User: How can a small helical binder grip a surface where exposed aromatic rings sit among charges of both signs? The target is the molybdopterin synthase sulfur carrier subunit from Betaproteobacteria, and the binder has 92 residues.

Target sequence: MRIKVLFFAKLREVFETNQVDISFTGSDNKVSDVLMVLREKGGVWKDELNENKSFRIALNQEMVTKDAMLNEGDEIALFPPVTGG

Starting binder: HEEFEGFSPSELEIIIKLLKEIRKILWSMLVNFEDKLEEIYKEIMKNVSESEKEKVKKIYRKITSRVVEAFLELLDEVDELIEEVEEELENQ

A model of the two together, with the target as the first chain:
């Protein structure tokens, strides 16, 4: 399954890109599976996409949770948690 | 959800379509804003001294974070309205 992942705000800077393409063979084909693949990159990927952080997620331009189901060619967008306090 | 009481099923479907188009527009604006601001930021960083780079970076992060948060709030409001209209349509 091939998924496009877009990054916004701080995530663009720390990941040094605005997007990545992910290919994976997951058991449940959920957003959480894609997040796991990204965290496996280690370093800033693991730190910023840690399960304890409340970042926001969109799937095909609709706000969703990590439990959302994926289809081939879907687009995920990730936004950092609110930090502007 | 009182805002949508009194609309016919066909009117509710039109409102959903309008809201989905507004969502597409907001999304396009968010992406375009991020792309343009990043271009400007990179150009500015070429011309600032090392001692000023951290200050410029903090300003950039603050502005992009606030704008992204504003777009996400608008997108949340649009999504909430779509849900309300869909609930009203189901109750018809």
């Amino acid at each position: 399954m091939r998924i496009k992942v877009l990054f916004f705000a701080k995530l663009r800077e720390v990941f040094e890109t605005n997007q990545v393409d992910i290919s994976f063979t997951g058991s449940d084909n959920k957003v959480s599976d894609v997040l796991m693949v990204l965290r496996e990159k280690g370093g800033v990927w693991k730190d910023e996409l840690n399960e304890n952080k409340s970042f926001r997620i969109a799937l095909n331009q609709e706000m969703v949770t990590k439990d959302a189901m994926l289809n081939e060619g879907d687009e995920i967008a990730l936004f950092p948690p609110v930090t502007g306090g | 959800h009182e805002e949508f009481e009194g609309f016919s099923p066909s009117e509710l479907e039109i409102i959903i379509k309008l809201l989905k188009e507004i969502r597409k527009i907001l999304w396009s604006m968010l992406v375009n804003f991020e792309d343009k601001l990043e271009e400007i930021y990179k150009e500015i960083m070429k011309n600032v001294s090392e001692s000023e780079k951290e200050k410029v970076k903090k300003i950039y992060r603050k502005i992009t974070s606030r704008v992204v948060e504003a777009f996400l709030e608008l997108l949340d409001e649009v999504d909430e309205l779509i849900e309300e209209v869909e609930e009203e349509l189901e109750n018809q």

Advisor: It has to cover the rings while accommodating the charges around them. All structures and binding effects here are computed predictions, not laboratory measurements.

In the starting design, W27, L30 and V31 on the binder's first helix and V68 and L72 on its second cover a patch around the target's strand residues F8 and F79. Salt bridges to target R12, E13, R56 and E62 surround it. Each variant mutates the running best, initially this design, and is compared with it.

User: Is binding to the target enhanced by Y41H?

Advisor: No, predicted binding is essentially unaltered. Y41, on the binder's first helix, only grazes target E13, and histidine makes no lasting contact, so there seems little to lose. The starting design stays.

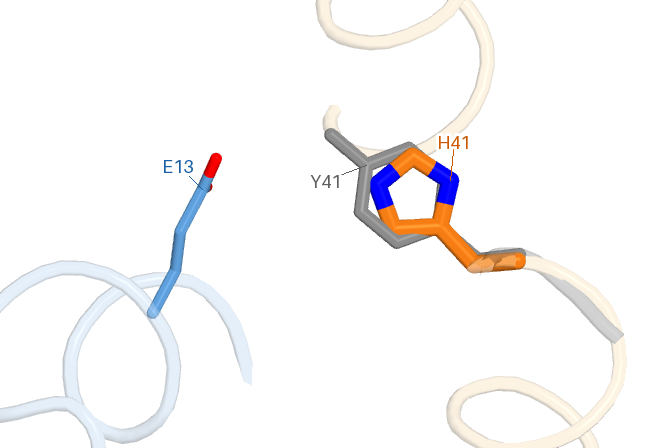
Y41H near target E13, with the old side chain gray, the new one orange and target residues blue. Dashes in these pictures mark polar contacts in a single prediction; the text follows the consensus of the predictions, so the two can differ.

User: Can Y41R be regarded as beneficial?

Advisor: No, it is predicted to be inconsequential. Arginine could in principle pair with target E13, but it finds no steady partner in place of tyrosine's glancing contact. It is not carried forward.

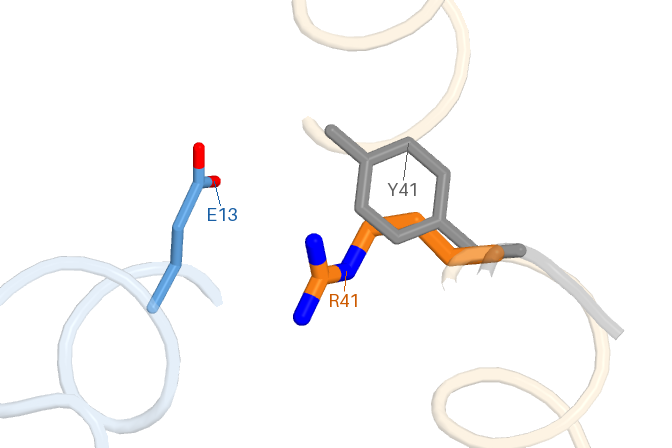
Y41R beside target E13.

User: Should L30A be avoided?

Advisor: Yes, predicted binding drops. L30 on the first helix rests against target F8 and F79. The alanine variant cannot be placed reliably, so its contacts are unknown, but a methyl group is probably too small to cover those rings.

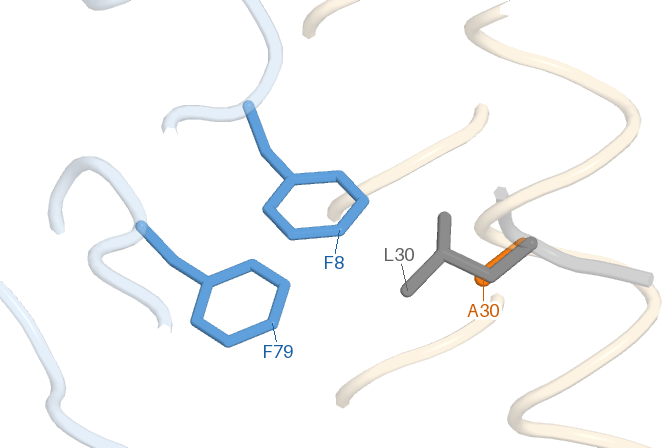
L30A with target F8 and F79.

User: Would you keep E69A or drop it?

Advisor: Either way; computed binding doesn't shift, so E69 stays. This second-helix glutamate lies against V82 in a target loop, which alanine hardly reaches. That contact appears to contribute little.

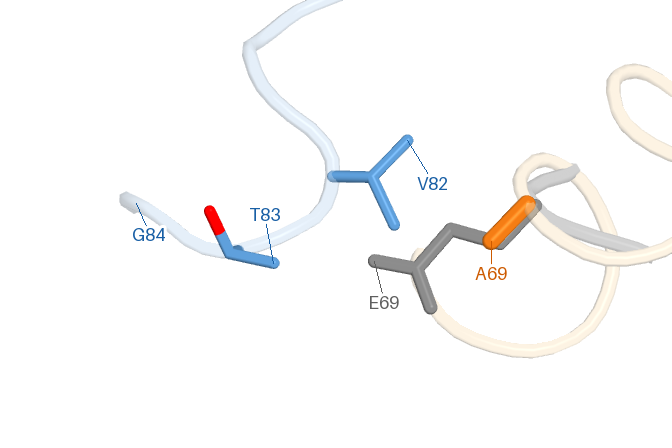
E69A with target V82, T83 and G84.

User: Does E34D enhance binding?

Advisor: Yes, predicted binding is enhanced, and this variant becomes the running best. Like glutamate, aspartate at this first-helix position touches target F8, hydrogen-bonds to the backbone of A9 and forms a salt bridge with R12, though it no longer lies against R12.

Elsewhere, binder E38 settles against target R12 and binder Y60 against target E13. Less favorably, binder L30 leaves target F8, and binder R61 nears the similarly charged target K10. Holding the same polar bonds with a shorter side chain may seat this end of the binder better.

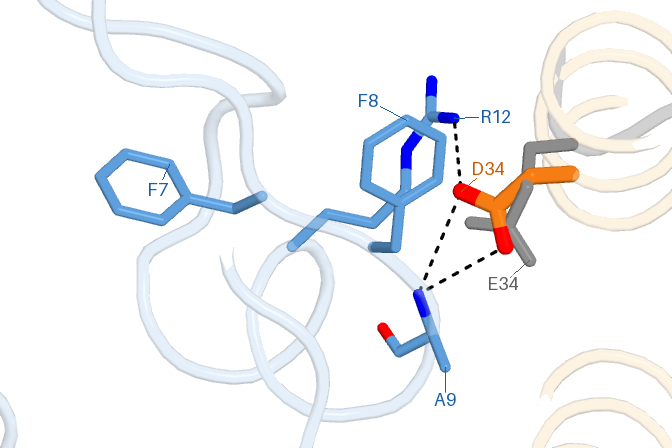
E34D with target F7, F8, A9 and R12.

User: Is V68Y beneficial for engaging the target?

Advisor: No, it is predicted to be detrimental. In the running best, V68 on the second helix sits against target F79. Tyrosine meets target A9 instead, while binder T64 loses A9 and binder Y60 loses target E13. The bulky ring probably shifts the helix, and new contacts with target M63 do not compensate.

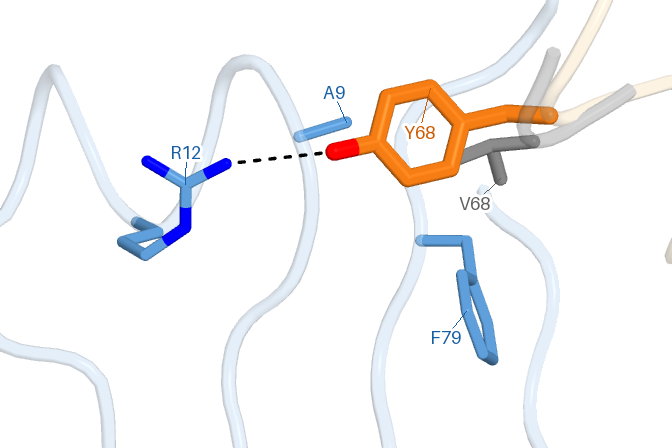
V68Y with target A9, R12 and F79.

User: Should I avoid W27Q?

Advisor: Yes, predicted binding drops sharply. W27 on the first helix spans target A58, Q61, A77 and F79. With glutamine, no dependable bound arrangement emerges. A smaller, polar side chain presumably cannot replace the broad indole over this largely nonpolar surface.

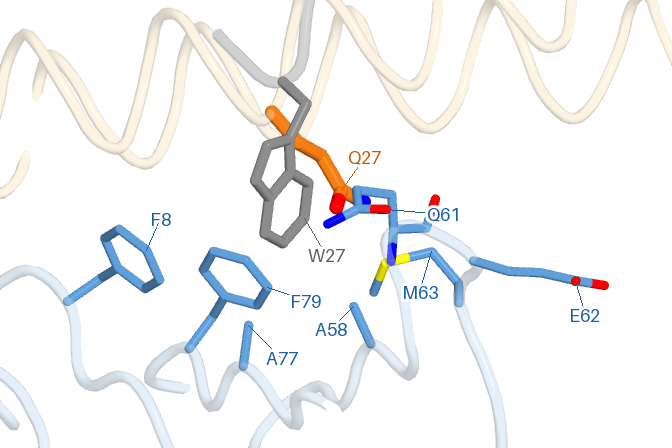
W27Q with target F8, A58, Q61, E62, M63, A77 and F79.

User: Would you keep or drop R61P?

Advisor: Drop it; modelled binding suffers. R61 on the second helix forms a salt bridge with target E13 while lying against positive K10. Proline still touches K10 and removes the like-charge pairing, but gives up the bridge. Lacking a backbone amide hydrogen, it may also distort the helix, and this variant cannot separate those effects.

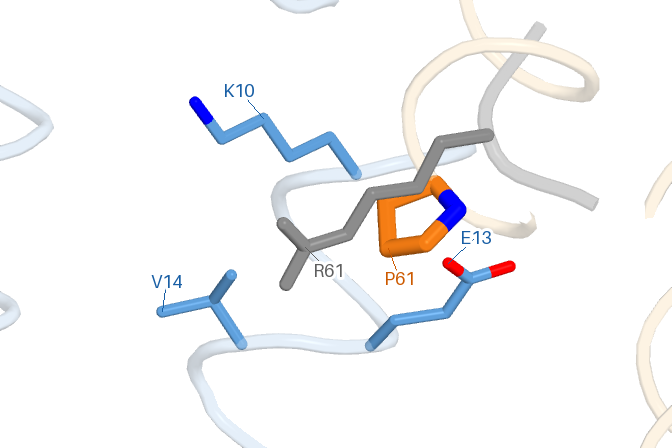
R61P with target K10, E13 and V14.

User: Is binding enhanced by L72I?

Advisor: No, it is essentially unaltered in the prediction. Both isomers at this second-helix position contact target R56, M63 and F79, suggesting that either branching pattern supplies enough nonpolar surface. Leucine stays.

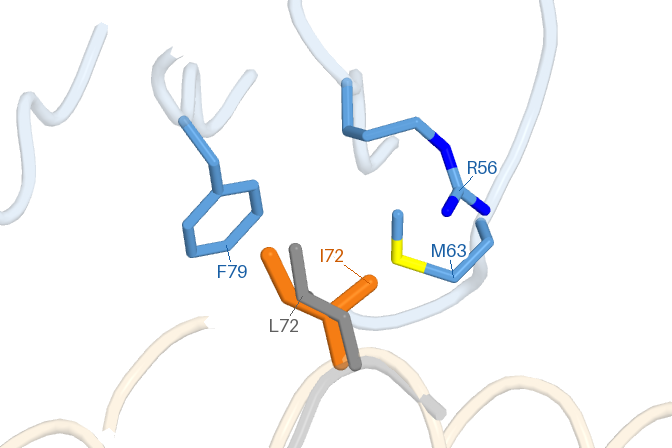
L72I with target R56, M63 and F79.

User: Can V31L be considered beneficial?

Advisor: No, it is predicted to be highly detrimental. Valine on the first helix touches target F8, and so does leucine. The contacts do not explain so large a loss, although the longer side chain may be hard to accommodate against the ring.

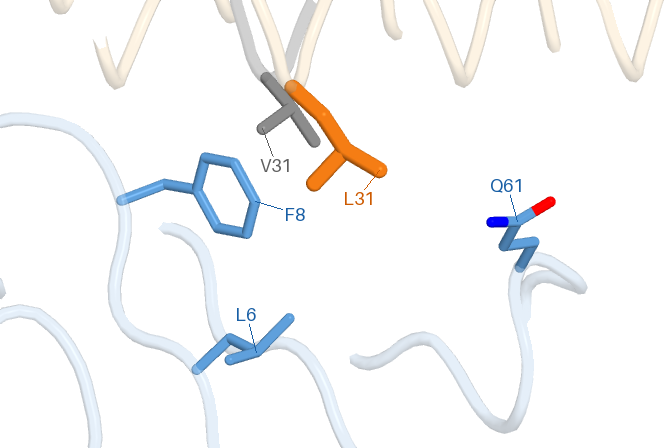
V31L with target L6, F8 and Q61.

User: Is W27F a mutation to avoid?

Advisor: Yes, computed binding falls steeply. Phenylalanine reaches the same target residues as tryptophan: A58, Q61, A77 and F79. Touching them is evidently not enough, and the larger indole probably covers them more completely.

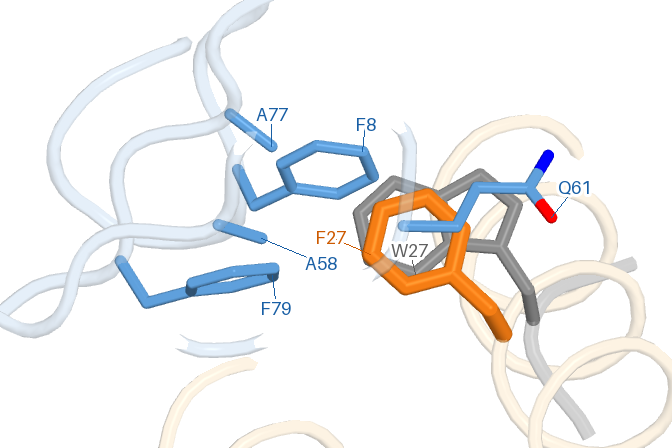
W27F with target F8, A58, Q61, A77 and F79.

User: Would you keep the R23Q variant?

Advisor: Drop it; predicted binding suffers. R23 on the first helix lies along target loop residue E62 and forms a salt bridge with it. Glutamine holds no stable contact, likely because it is both shorter and uncharged.

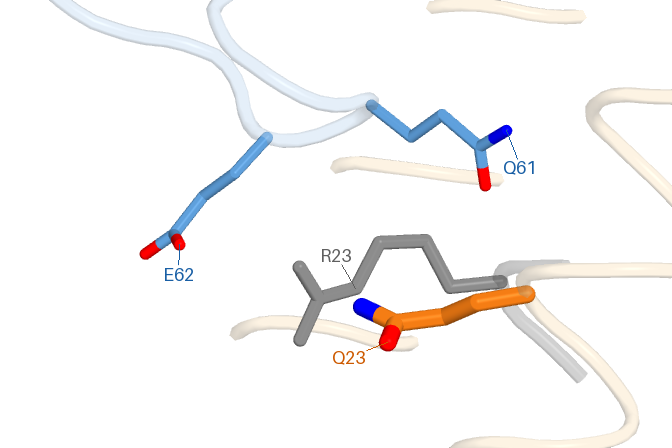
R23Q with target Q61 and E62.

User: With E34D in place, does Y41R enhance binding?

Advisor: No, expected binding is again essentially unaltered. Arginine now rests against target E13, which tyrosine only brushes, but binder Y60 loses E13 and binder E38 loses its salt bridge to target R12. These changes may cancel. The running best still carries only E34D.

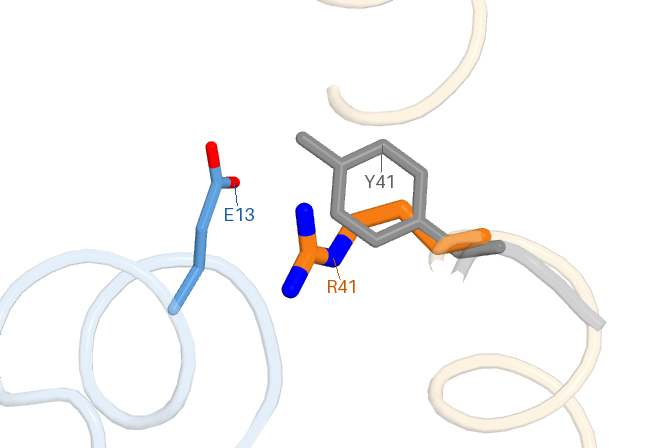
Y41R in the E34D design, beside target E13.

User: Can D35Q be regarded as beneficial?

Advisor: No, the predicted effect is detrimental. D35 on the first helix forms a salt bridge with R12 on a target helix, whereas glutamine scarcely meets it. Losing that pairing is the likely cost.

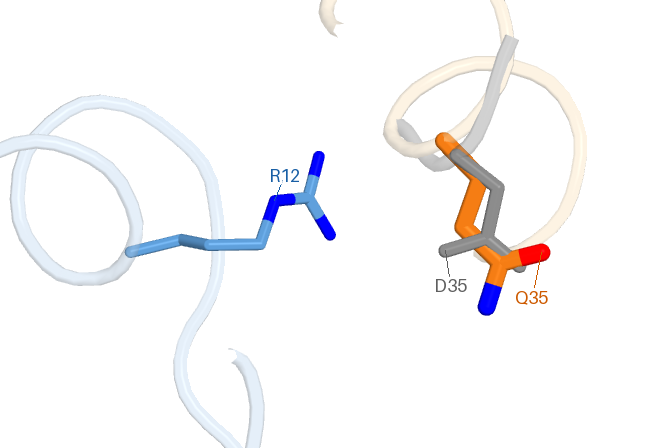
D35Q with target R12.

User: Should D35E be avoided?

Advisor: Yes, modelled binding drops. Glutamate retains the charge, yet it too loses the salt bridge and only skims target R12. Together, the two variants suggest that the pairing needs aspartate's geometry as well as its charge.

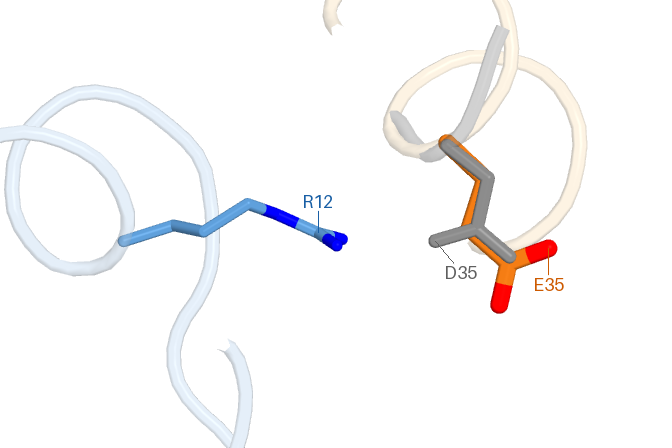
D35E with target R12.

User: Is W27N one to keep or drop?

Advisor: Drop it; predicted binding suffers badly. Tryptophan's contacts with target A58, Q61, A77 and F79 give way to a complex too uncertain to interpret. As with glutamine and phenylalanine, the likely problem is the missing large ring system.

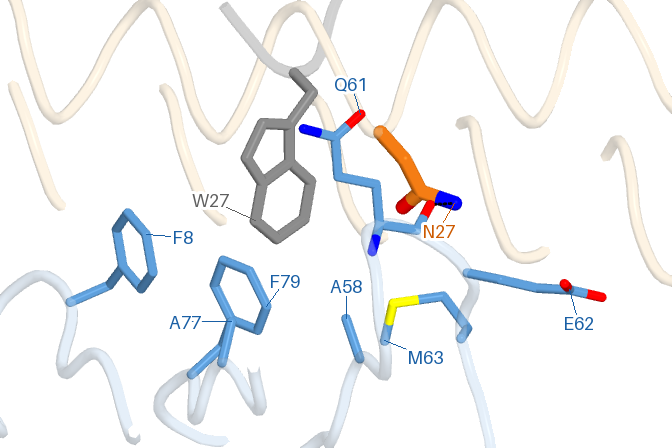
W27N with target F8, A58, Q61, E62, M63, A77 and F79.

User: Is binding to the target enhanced by D34M?

Advisor: No, it is predicted to be greatly diminished. Methionine touches target F8 and A9 and has a backbone hydrogen bond to R12. However, it loses aspartate's hydrogen bond to the A9 backbone and its salt bridge with R12. Glutamate makes both too, so the carboxylate appears to matter more here than nonpolar contact.

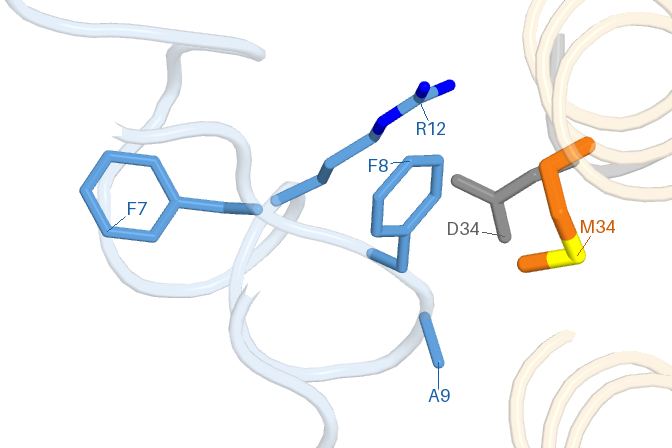
D34M with target F7, F8, A9 and R12.

User: Can E38Y be regarded as beneficial for engaging the target?

Advisor: Yes, it is predicted to be strongly beneficial, and it joins E34D in the running best. E38 on the first helix lies against target R12 and forms a salt bridge with it. Tyrosine gives up the bridge but contacts both R12 and E13.

Its ring may cover these long side chains better, and removing a negative charge near target E13 may also help, while binder D34 and D35 still pair with R12. Farther away, binder R23 trades its salt bridge with target E62 for a hydrogen bond to the backbone of target Q61.

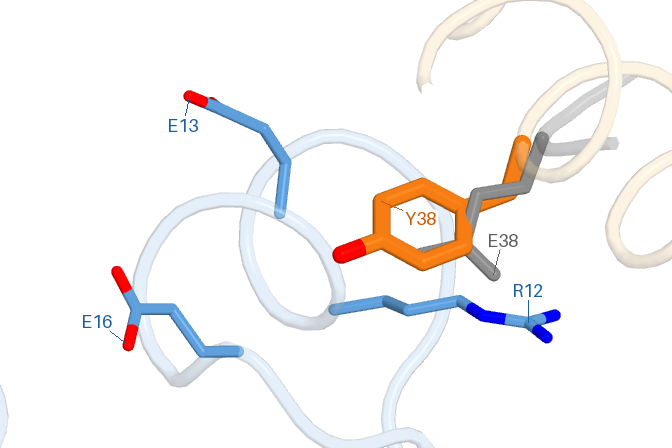
E38Y with target R12, E13 and E16.

User: Which design comes out best overall?

Advisor: E34D+E38Y, which is predicted to bind far better than the starting design and has a confidently modelled interface.

Final binder: HEEFEGFSPSELEIIIKLLKEIRKILWSMLVNFDDKLYEIYKEIMKNVSESEKEKVKKIYRKITSRVVEAFLELLDEVDELIEEVEEELENQ

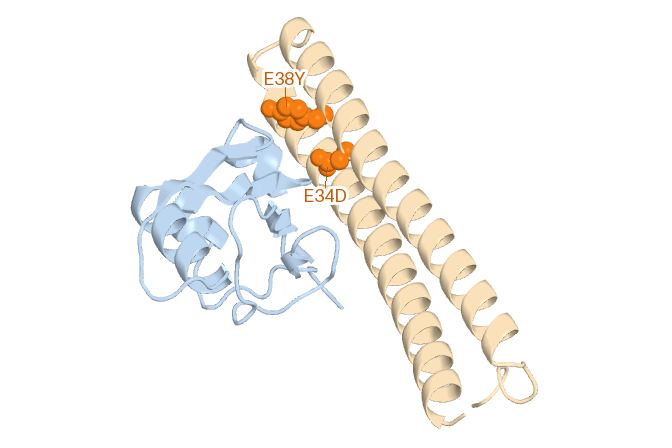
The final complex, with the target pale blue, the binder pale orange and the E34D+E38Y side chains as orange spheres.

User: What does this target want from a binder?

Advisor: The predictions favor a closely fitted nonpolar center over the target's strands. On the binder, that means tryptophan at 27, valine at 31 against target F8, and leucine at 30 and valine at 68 against target F79. Even the conservative W27F and V31L carry large predicted penalties, and shrinking 30 to alanine or enlarging 68 to tyrosine is also disfavored.

Around target R12 and E13, they favor short acidic side chains at binder positions 34 and 35, with tyrosine at 38. Arginine is preferred to glutamine at binder position 23, by the target's Q61 and E62, and to proline at 61, opposite target E13. Binder positions 41, 69 and 72 tolerate the substitutions tried.

The salt bridges are not equally valuable: the one from position 38 can be traded for aromatic contact, while the predictions argue against lengthening or neutralizing the aspartates at 34 and 35.